# Mutating a nanobody against MarR

MarR, the multiple antibiotic resistance protein, is a bacterial transcriptional repressor. The site considered here spans its strands and neighboring loops, with a helix at one edge, and mixes hydrophobic side chains with polar ones.

Target sequence: MKDLSKYVSVAHRRTQMFYTEHLEKLEITSGQFMYIVCICENAGQTQDELSQRLIIDKSTVAKVLSQLETKGFITKIINSNDRRAFNIFPTDKAMTIYPKILEIKDEWHHRLTENLSDIECDVFQKLMEKVMENSIKNCKKLV

Starting nanobody: QVQLQESGGGLVQPGGSLRLSCAASGTILRGNSLGWYRQAPGKERELVASIASNDQLGYAESVEGRFTISRDNVKNTLYLQMNSLKPEDTAMYYCRDYKTNSWGQGTQVTVSS

A model of the two together, with the target as the first chain:
Amino acid sequence: MKDLSKYVSVAHRRTQMFYTEHLEKLEITSGQFMYIVCICENAGQTQDELSQRLIIDKSTVAKVLSQLETKGFITKIINSNDRRAFNIFPTDKAMTIYPKILEIKDEWHHRLTENLSDIECDVFQKLMEKVMENSIKNCKKLV
Amino acid sequence: QVQLQESGGGLVQPGGSLRLSCAASGTILRGNSLGWYRQAPGKERELVASIASNDQLGYAESVEGRFTISRDNVKNTLYLQMNSLKPEDTAMYYCRDYKTNSWGQGTQVTVSS
């Protein structure tokens, strides 16, 4: 694997650049869009469930949720079973941009894989999932 | 085609009670994330009670202890029991099914002496 670290770093940075450009008019950042997607797809989840689904530490999740609430993308409601927890719901603003975010995400994925066959795309996705799992296993954070 | 129909609104004195119903067709409410919203004149629509997809309940601070959300899976109907009503609760009330991103047409609740 001659330049694995370079490939991962470049692909990630270019991904951030693409989303920054294409999400600007939706009033969200490249660091916020996956939160919107996850919240729209799993309306009513808690902060802990969101942290687990995105594989992001709880303090970062709390910070981003505060930003999204300030921008009007989410509503928090107190969980009746645990008053320390909030159930997180998307607003109409979030639901309106959600399909646009999916189109932007699908466009980027198409561009990234444009020279790959269907079989190569399937294999690539499975290999990247394994790489992700190995990264989590070998570089753990406190949650 | 998904349709949500609210009913049970009306005029009530402060301290009174109402029970709102939201009958659904074209979607099955069991297992969905559901909510009751309200919109007072000149204000934004706000979520006041919710059922998450895992059946956890949530309430806005302004209604906690006074409102109870529930669902009847046989009748495919969402309910909001509103007790100890205050003039501040005066609003158009809407139900929402998040799975289909569907809204009802609303039912008016007016609390005045």
């Amino acid at each position: 694997m001659k330049d694995l670290s370079k490939y991962v770093s470049v692909a990630h940075r270019r991904t951030q650049m693409f989303y920054t450009e294409h999400l600007e008019k939706l009033e969200i950042t490249s660091g916020q869009f996956m939160y919107i997607v996850c919240i729209c797809e799993n309306a009513g989840q808690t902060q802990d469930e969101l942290s687990q689904r995105l594989i992001i530490d709880k303090s970062t999740v709390a910070k981003v949720l505060s930003q999204l609430e300030t921008k009007g993308f989410i509503t928090k409601i107190i969980n009746s079973n645990d008053r320390r927890a909030f159930n997180i719901f998307p607003t109409d603003k979030a639901m309106t941009i959600y399909p646009k975010i999916l189109e932007i995400k699908d466009e980027w994925h198409h561009r990234l894989t444009e020279n790959l066959s269907d079989i190569e795309c399937d294999v690539f996705q499975k290999l990247m999932e394994k790489v992700m799992e190995n990264s989590i296993k070998n570089c753990k954070k406190l949650v | 085609q998904v349709q949500l129909q609210e009913s049970g609104g009306g005029l009530v004195q402060p301290g009174g009670s109402l029970r709102l119903s939201c009958a659904a067709s074209g979607t099955i409410l069991r297992g969905n994330s559901l909510g009751w919203y309200r919109q007072a004149p000149g204000k934004e629509r706000e979520l006041v009670a919710s059922i998450a997809s895992n059946d956890q309940l949530g309430y806005a601070e302004s209604v906690e202890g006074r409102f109870t959300i529930s669902r009847d899976n046989v009748k495919n109907t969402l309910y909001l029991q509103m007790n100890s009503l205050k003039p501040e609760d005066t609003a158009m009330y809407y139900c929402r099914d998040y799975k289909t991103n569907s809204w009802g047409q609303g039912t008016q609740v007016t609390v005045s002496s």

All structures and binding outcomes here are predictions from modeled interfaces, not measurements. Residues are numbered sequentially along each chain, without an antibody numbering scheme. Every mutation is in the nanobody, and each variant was compared with the reference, meaning the best design up to that point.

## Ala52Thr

Ala52, in CDR2, rested against MarR's Gly44. Relative to the starting design, Ala52Thr was predicted to bind far better, and it became the reference.

Threonine kept that contact and also reached MarR's Asn87, suggesting that its branched side chain filled space alanine had left empty. Nearby, the nanobody's Gln56 settled against MarR's Asn79, and the backbone of Leu57 gained a hydrogen bond to MarR's Asn81. These gains apparently outweighed the hydrogen bonds lost from Asn54 to MarR's Glu49 and from Tyr59 to MarR's Ile78.

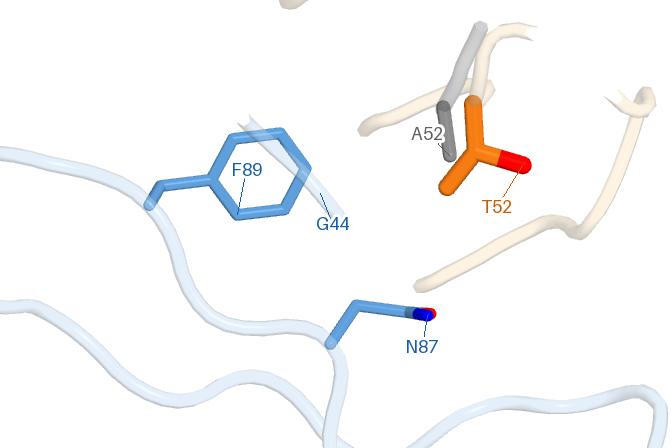
Ala52Thr beside MarR's Gly44, Asn87 and Phe89, with the old side chain in gray, the new one in orange and target residues in blue. Each close-up shows one of several predicted models, with close polar atoms joined by dashes; the discussion ignores those that don't recur across predictions.

## Asn32His, Thr52Ala and Lys99Arg

Thr52 touched MarR's Gly44 and Asn87, while Asn32 in CDR1 and Lys99 in CDR3 had no lasting contact. With these mutations, the modeled binder appeared to hold the target much less tightly.

No reliable binding arrangement emerged. Giving up Thr52 is the natural suspect, although the starting design had docked with alanine there, so the other mutations may have contributed.

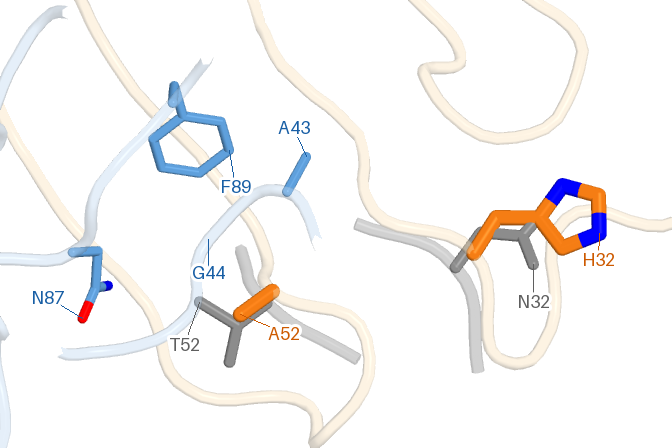
Thr52Ala and Asn32His, with MarR's Ala43, Gly44, Asn87 and Phe89.

## Ser33Gln, Tyr59Leu and Asn101Met

Ser33 lay against MarR's Ala43 and hydrogen-bonded to its backbone. Tyr59 only grazed MarR's Ile77, Ile78 and Ser80, and Asn101 leaned on MarR's Met95. For this variant, predicted binding was far lower.

The nanobody could not be placed with confidence. Glutamine may be too long for a position so close to the target's backbone, but its effect was not separated from the others.

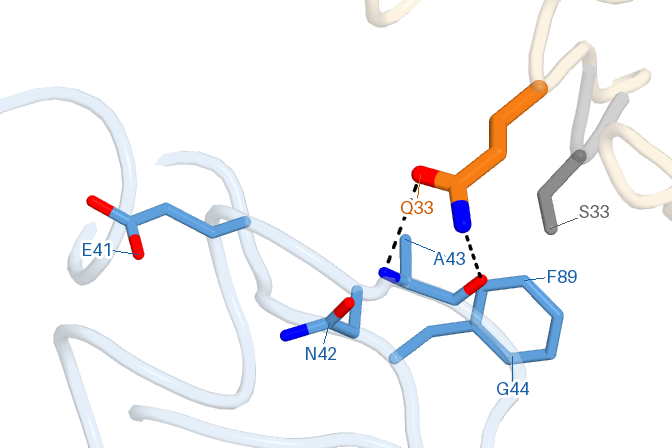
Ser33Gln, with MarR's Glu41, Asn42, Ala43, Gly44 and Phe89.

## Gly58Ser, Tyr59Val and Tyr98Asn

Gly58 and Tyr59 brushed MarR's Ile77, Ile78 and Ser80, while the ring of Tyr98, in CDR3, lay against MarR's Ala43, Phe89 and Pro90. According to the prediction, these mutations made the binder much worse at holding the target.

Its position on MarR became uncertain. A small, polar asparagine would cover that hydrophobic patch poorly, and the CDR2 mutations could have added to the cost.

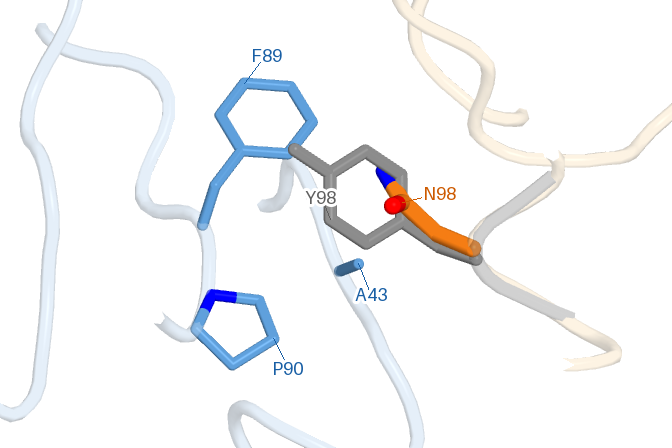
Tyr98Asn overlaid on the earlier design's pose, with MarR's Ala43, Phe89 and Pro90.

## Ser50Glu, Gly58Ala and Tyr98Arg

Ser50 and Tyr98 both touched MarR's Phe89, and Gly58 skimmed the target around Ile78. This mutant was expected to bind far less avidly than the reference.

There was no convincing model of the complex. Glutamate and arginine would both bring charge to a nonpolar surface, where shedding water is costly, which offers a plausible explanation.

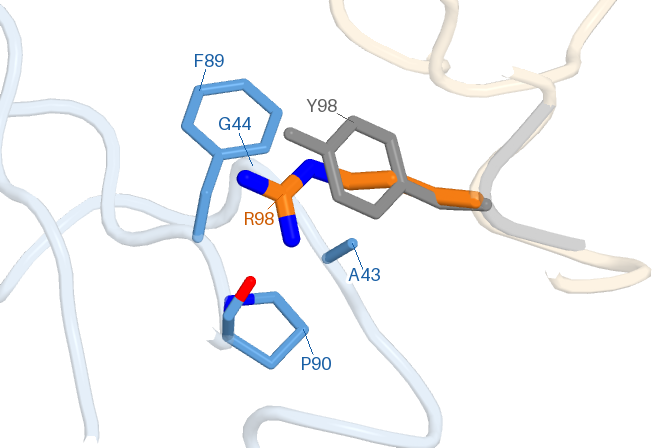
Tyr98Arg overlaid on the earlier design's pose, with MarR's Ala43, Gly44, Phe89 and Pro90.

## Gln56Glu

Gln56 hydrogen-bonded to MarR's Asn79 and Asn87 and also lay against Asn79. Relative to the reference, Gln56Glu was predicted to bind worse, so it was set aside.

Glutamate made the same contacts, so they do not explain the drop. Perhaps placing a charge between neutral partners carried a penalty.

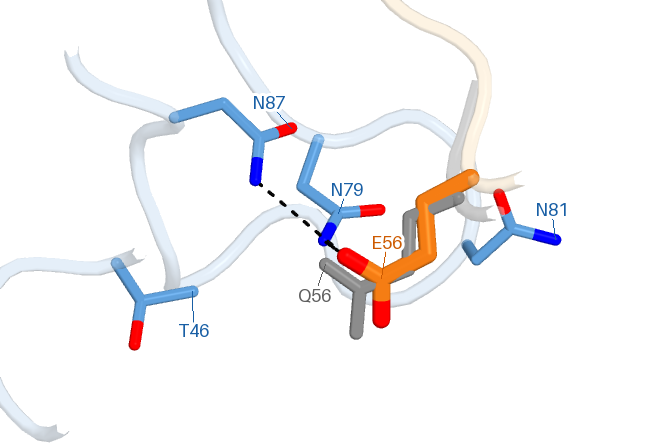
Gln56Glu, with MarR's Thr46, Asn79, Asn81 and Asn87.

## Gly58Leu, Arg96His and Tyr98Arg

Gly58 made only glancing contact, Arg96 formed a salt bridge with MarR's Asp92, and Tyr98 covered the patch around MarR's Phe89. With these mutations, the binder appeared to bind much less tightly in the prediction.

It found no dependable orientation. Histidine, shorter and mostly neutral, is unlikely to sustain the salt bridge, and losing the aromatic ring at position 98 may have compounded the problem.

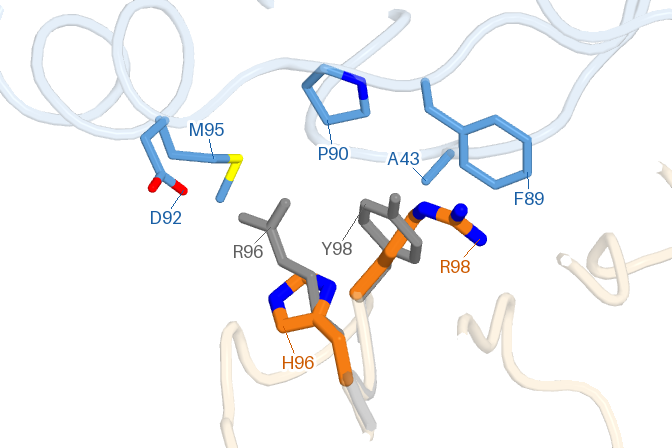
Tyr98Arg and Arg96His overlaid on the earlier design's pose, with MarR's Ala43, Phe89, Pro90, Asp92 and Met95.

## Arg30Ser, Gln56Glu and Tyr98Trp

Arg30 had no persistent partner, Gln56 bonded to MarR's Asn79 and Asn87, and Tyr98 met MarR's Ala43, Phe89 and Pro90. For this combination, predicted binding was higher, and all three mutations entered the reference.

Ser30 stayed out of the interface, and Glu56 kept glutamine's contacts. Trp98 covered the same patch as tyrosine and added a hydrogen bond to the backbone of MarR's Pro90, something its indole NH is suited to do. Since Gln56Glu alone had lowered predicted binding, tryptophan was the likeliest source of the gain.

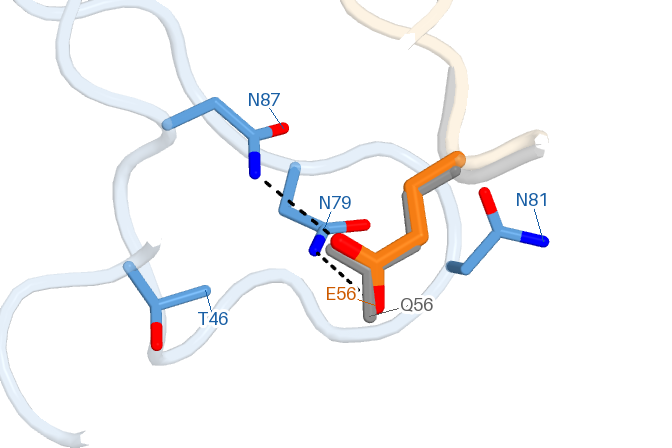
Gln56Glu in this combination, with MarR's Thr46, Asn79, Asn81 and Asn87.

## Trp98Tyr

Trp98 sat on MarR's Ala43, Phe89 and Pro90, with its hydrogen bond to the Pro90 backbone. The prediction was that restoring tyrosine made the binder worse at holding the target, so Trp98 stayed.

Tyrosine retained the packing but lost the hydrogen bond. The nanobody's Arg96 bonded to the Pro90 backbone instead, evidently without making up the difference. This single mutation isolated a preference for tryptophan, probably reflecting its broader ring together with a well-placed donor.

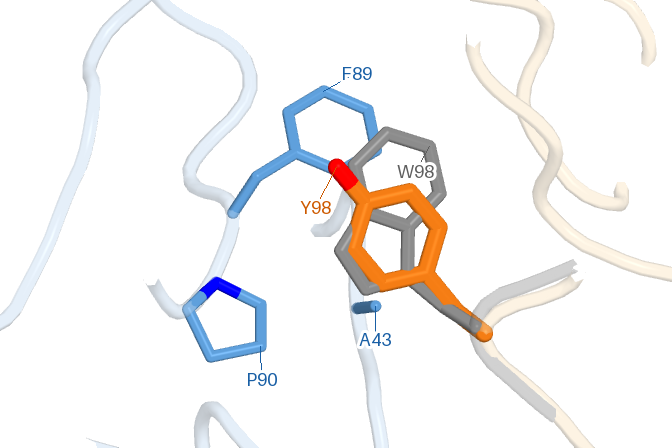
Trp98Tyr, with MarR's Ala43, Phe89 and Pro90.

## Ser33Ala, Ser50Thr and Leu57Thr

Ser33 touched and hydrogen-bonded to MarR's Ala43, Ser50 met MarR's Phe89, and Leu57 used its backbone to bond with MarR's Ser80 and Asn81. This mutant was expected to bind more avidly than the reference, and it took over that role with all three mutations.

Ala33 still touched Ala43 without the hydrogen bond, Thr50 stayed on Phe89, and Thr57 preserved the backbone bonds. The nanobody's Glu56 came to rest against MarR's Asn81 but lost its bond to Asn87. Alanine and threonine may suit the nonpolar surface better than the serines did, though no mutation can be credited individually.

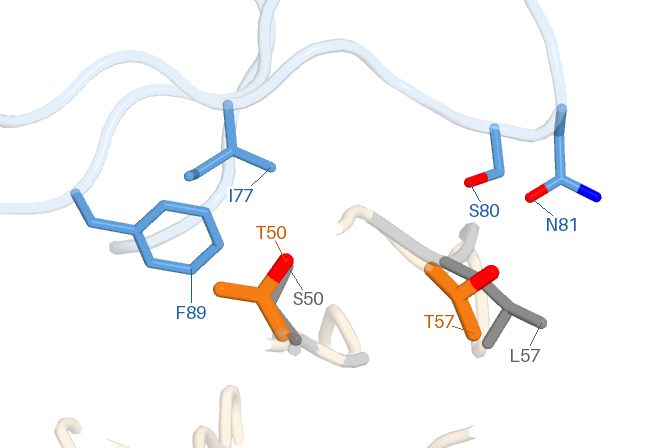
Leu57Thr and Ser50Thr, with MarR's Ile77, Ser80, Asn81 and Phe89.

## Ile28Thr, Gly31Ser and Asn32Arg

None of these CDR1 residues had a stable contact with MarR. The variant was predicted to bind about the same as the reference, which was retained.

The replacements made no lasting contacts either. This stretch seemed to lie outside the interface, where even an added charge mattered little.

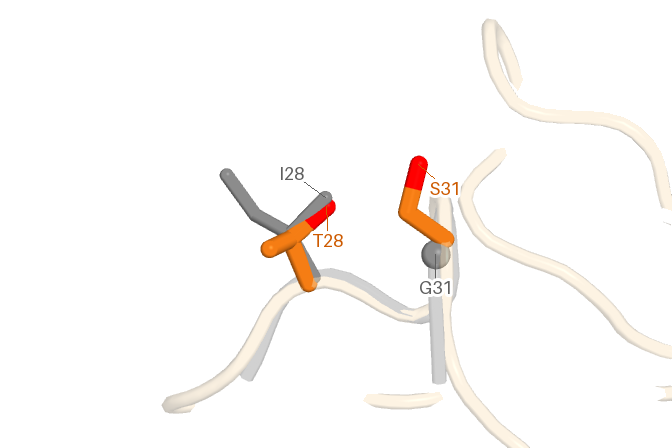
Ile28Thr and Gly31Ser, with no target residue close enough to be drawn.

## Glu56Asp, Gly58Asp and Trp98Leu

Glu56 bonded to MarR's Asn79 and lay against Asn79 and Asn81, Gly58 grazed the adjoining surface, and Trp98 covered the Phe89 patch. With these mutations, the modeled binder appeared to grip the target far less tightly.

No trustworthy complex resulted. Leucine is hydrophobic but lacks tryptophan's flat face and donor. The aspartates may also have hurt, by shortening the reach of position 56 and adding charge at position 58.

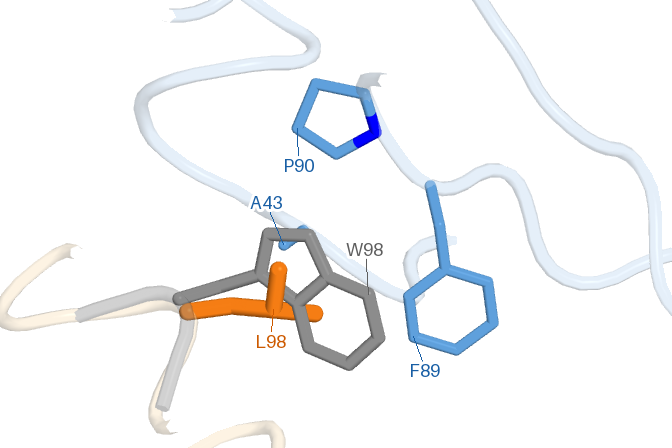
Trp98Leu overlaid on the earlier design's pose, with MarR's Ala43, Phe89 and Pro90.

## Thr50Phe, Trp98Met and Asn101Ser

Thr50 touched MarR's Phe89, Trp98 spanned MarR's Ala43, Phe89 and Pro90, and Asn101 met MarR's Met95. For this variant, computed binding was lower.

Phe50 reached MarR's Ile77 and Asn87 as well as Phe89, but Met98 lost Pro90 and Ser101 hardly met Met95. The nanobody's Ala33, Leu47 and Thr52 also lost their packing on MarR's Ala43, Thr75 and Gly44, respectively. The bulky phenylalanine may have propped the surfaces apart while partly compensating for the missing tryptophan.

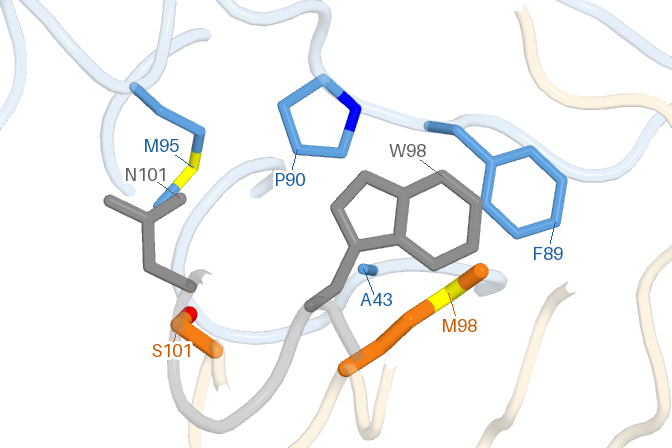
Trp98Met and Asn101Ser, with MarR's Ala43, Phe89, Pro90 and Met95.

## Thr52Asp, Arg96Asn and Trp98Ile

Thr52 sat against MarR's Gly44 and Asn87, Arg96 paired with MarR's Asp92, and Trp98 lay on the Phe89 patch. By the prediction, these mutations left the binder far worse at holding the target.

The model offered no credible placement. A charge in threonine's close-fitting spot, a lost salt bridge and a missing ring could each have been responsible.

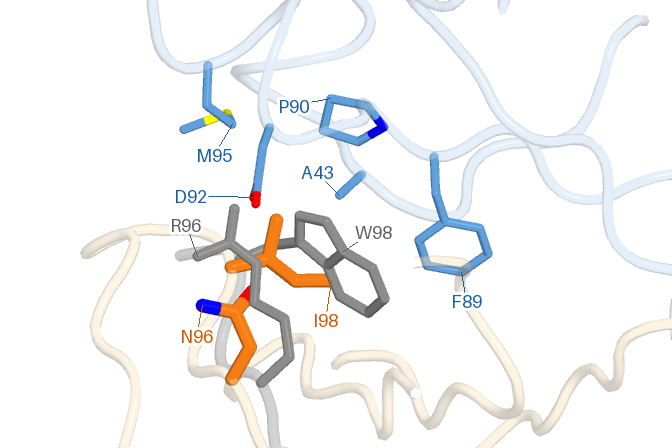
Trp98Ile and Arg96Asn, with MarR's Ala43, Phe89, Pro90, Asp92 and Met95.

## Ala33Ser, Thr50Ser and Trp98Phe

Ala33 touched MarR's Ala43, Thr50 touched MarR's Phe89, and Trp98 met both while bonding to MarR's Pro90 backbone. This mutant was expected to bind much less avidly than the reference.

Ser33 regained its hydrogen bond to Ala43, Ser50 stayed on Phe89, and Phe98 kept the packing but could not bond to Pro90. The nanobody's Leu47 also slipped off MarR's Thr75. The variant undid parts of two earlier gains, which may account for so large a drop from such conservative changes.

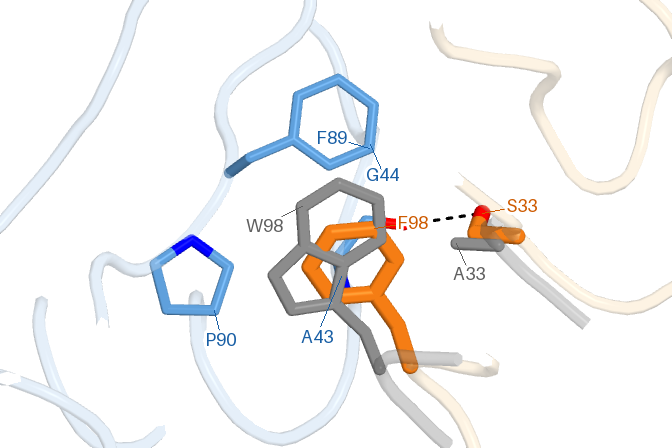
Trp98Phe and Ala33Ser, with MarR's Ala43, Gly44, Phe89 and Pro90.

## Ala33Tyr, Arg96Tyr and Trp98Ile

Ala33 and Trp98 both lay against MarR's Ala43, with Trp98 extending to Phe89 and Pro90, while Arg96 paired with MarR's Asp92. Relative to the reference, this variant was predicted to bind far worse.

Where it would sit was unclear. Tyrosine might crowd position 33 and cannot form a salt bridge at position 96, so the new rings seemed no substitute for the one removed.

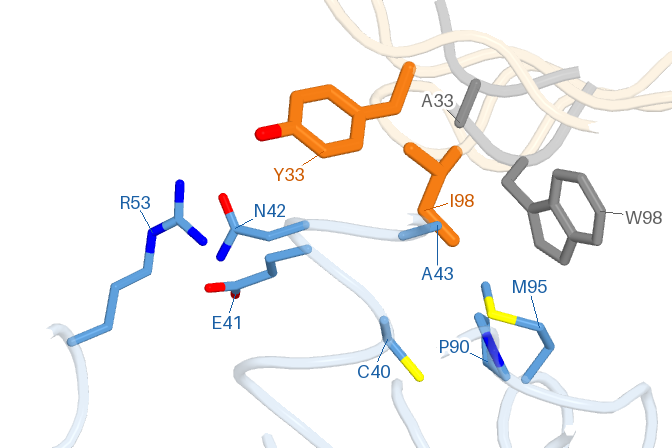
Trp98Ile and Ala33Tyr, with MarR's Cys40, Glu41, Asn42, Ala43, Arg53, Pro90 and Met95.

## Glu56Ser, Thr57Leu and Trp98Leu

Glu56 engaged MarR's Asn79 and Asn81, the Thr57 backbone bonded to MarR's Ser80 and Asn81, and Trp98 occupied the Phe89 patch. With these mutations, the modeled binder appeared to bind far less tightly.

No well-defined complex formed. Leu57 had supported the backbone bonds in earlier designs, so suspicion falls more on the short Ser56 and the loss of tryptophan.

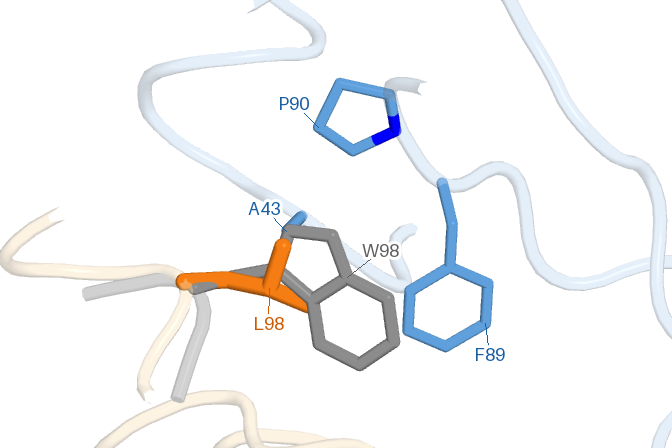
Trp98Leu, with MarR's Ala43, Phe89 and Pro90.

## The final design

The best design carried Arg30Ser, Ser33Ala, Ser50Thr, Ala52Thr, Gln56Glu, Leu57Thr and Tyr98Trp. It was predicted to bind far better than the starting nanobody, with moderate confidence in the modeled interface.

Final nanobody: QVQLQESGGGLVQPGGSLRLSCAASGTILSGNALGWYRQAPGKERELVATITSNDETGYAESVEGRFTISRDNVKNTLYLQMNSLKPEDTAMYYCRDWKTNSWGQGTQVTVSS

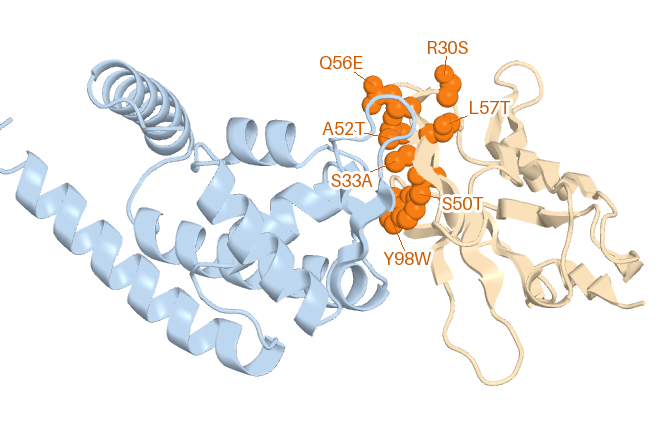
The final complex, with MarR in pale blue, the nanobody in pale orange and side chains that differ from the start as orange spheres.

## What MarR wants from a binder

The predictions most clearly favored two nanobody residues: Thr52 against MarR's Gly44 and Asn87, and Trp98 across MarR's Ala43, Phe89 and Pro90, donating a hydrogen bond to the Pro90 backbone. Around them, the compact Ala33 and Thr50 were favored as a group with Thr57, whose backbone bonded to MarR's Ser80 and Asn81. Position 56 reached MarR's Asn79 with either glutamine or glutamate, and glutamine did better in the direct comparison.

The modeled interface also retained salt bridges from Arg96 to MarR's Asp92 and from Glu64 to MarR's Arg83. Leu47 covered MarR's Thr75, Ile77 and Phe89, Asn101 met MarR's Met95, and Trp103 rested on MarR's Asp92, though none of these positions was tested alone.

Above all, the predictions argued against replacing Trp98. More tentatively, since these mutations only came in combinations, they disfavored bulk at position 33, charge near MarR's Phe89, and the loss of Arg96 or Gly58.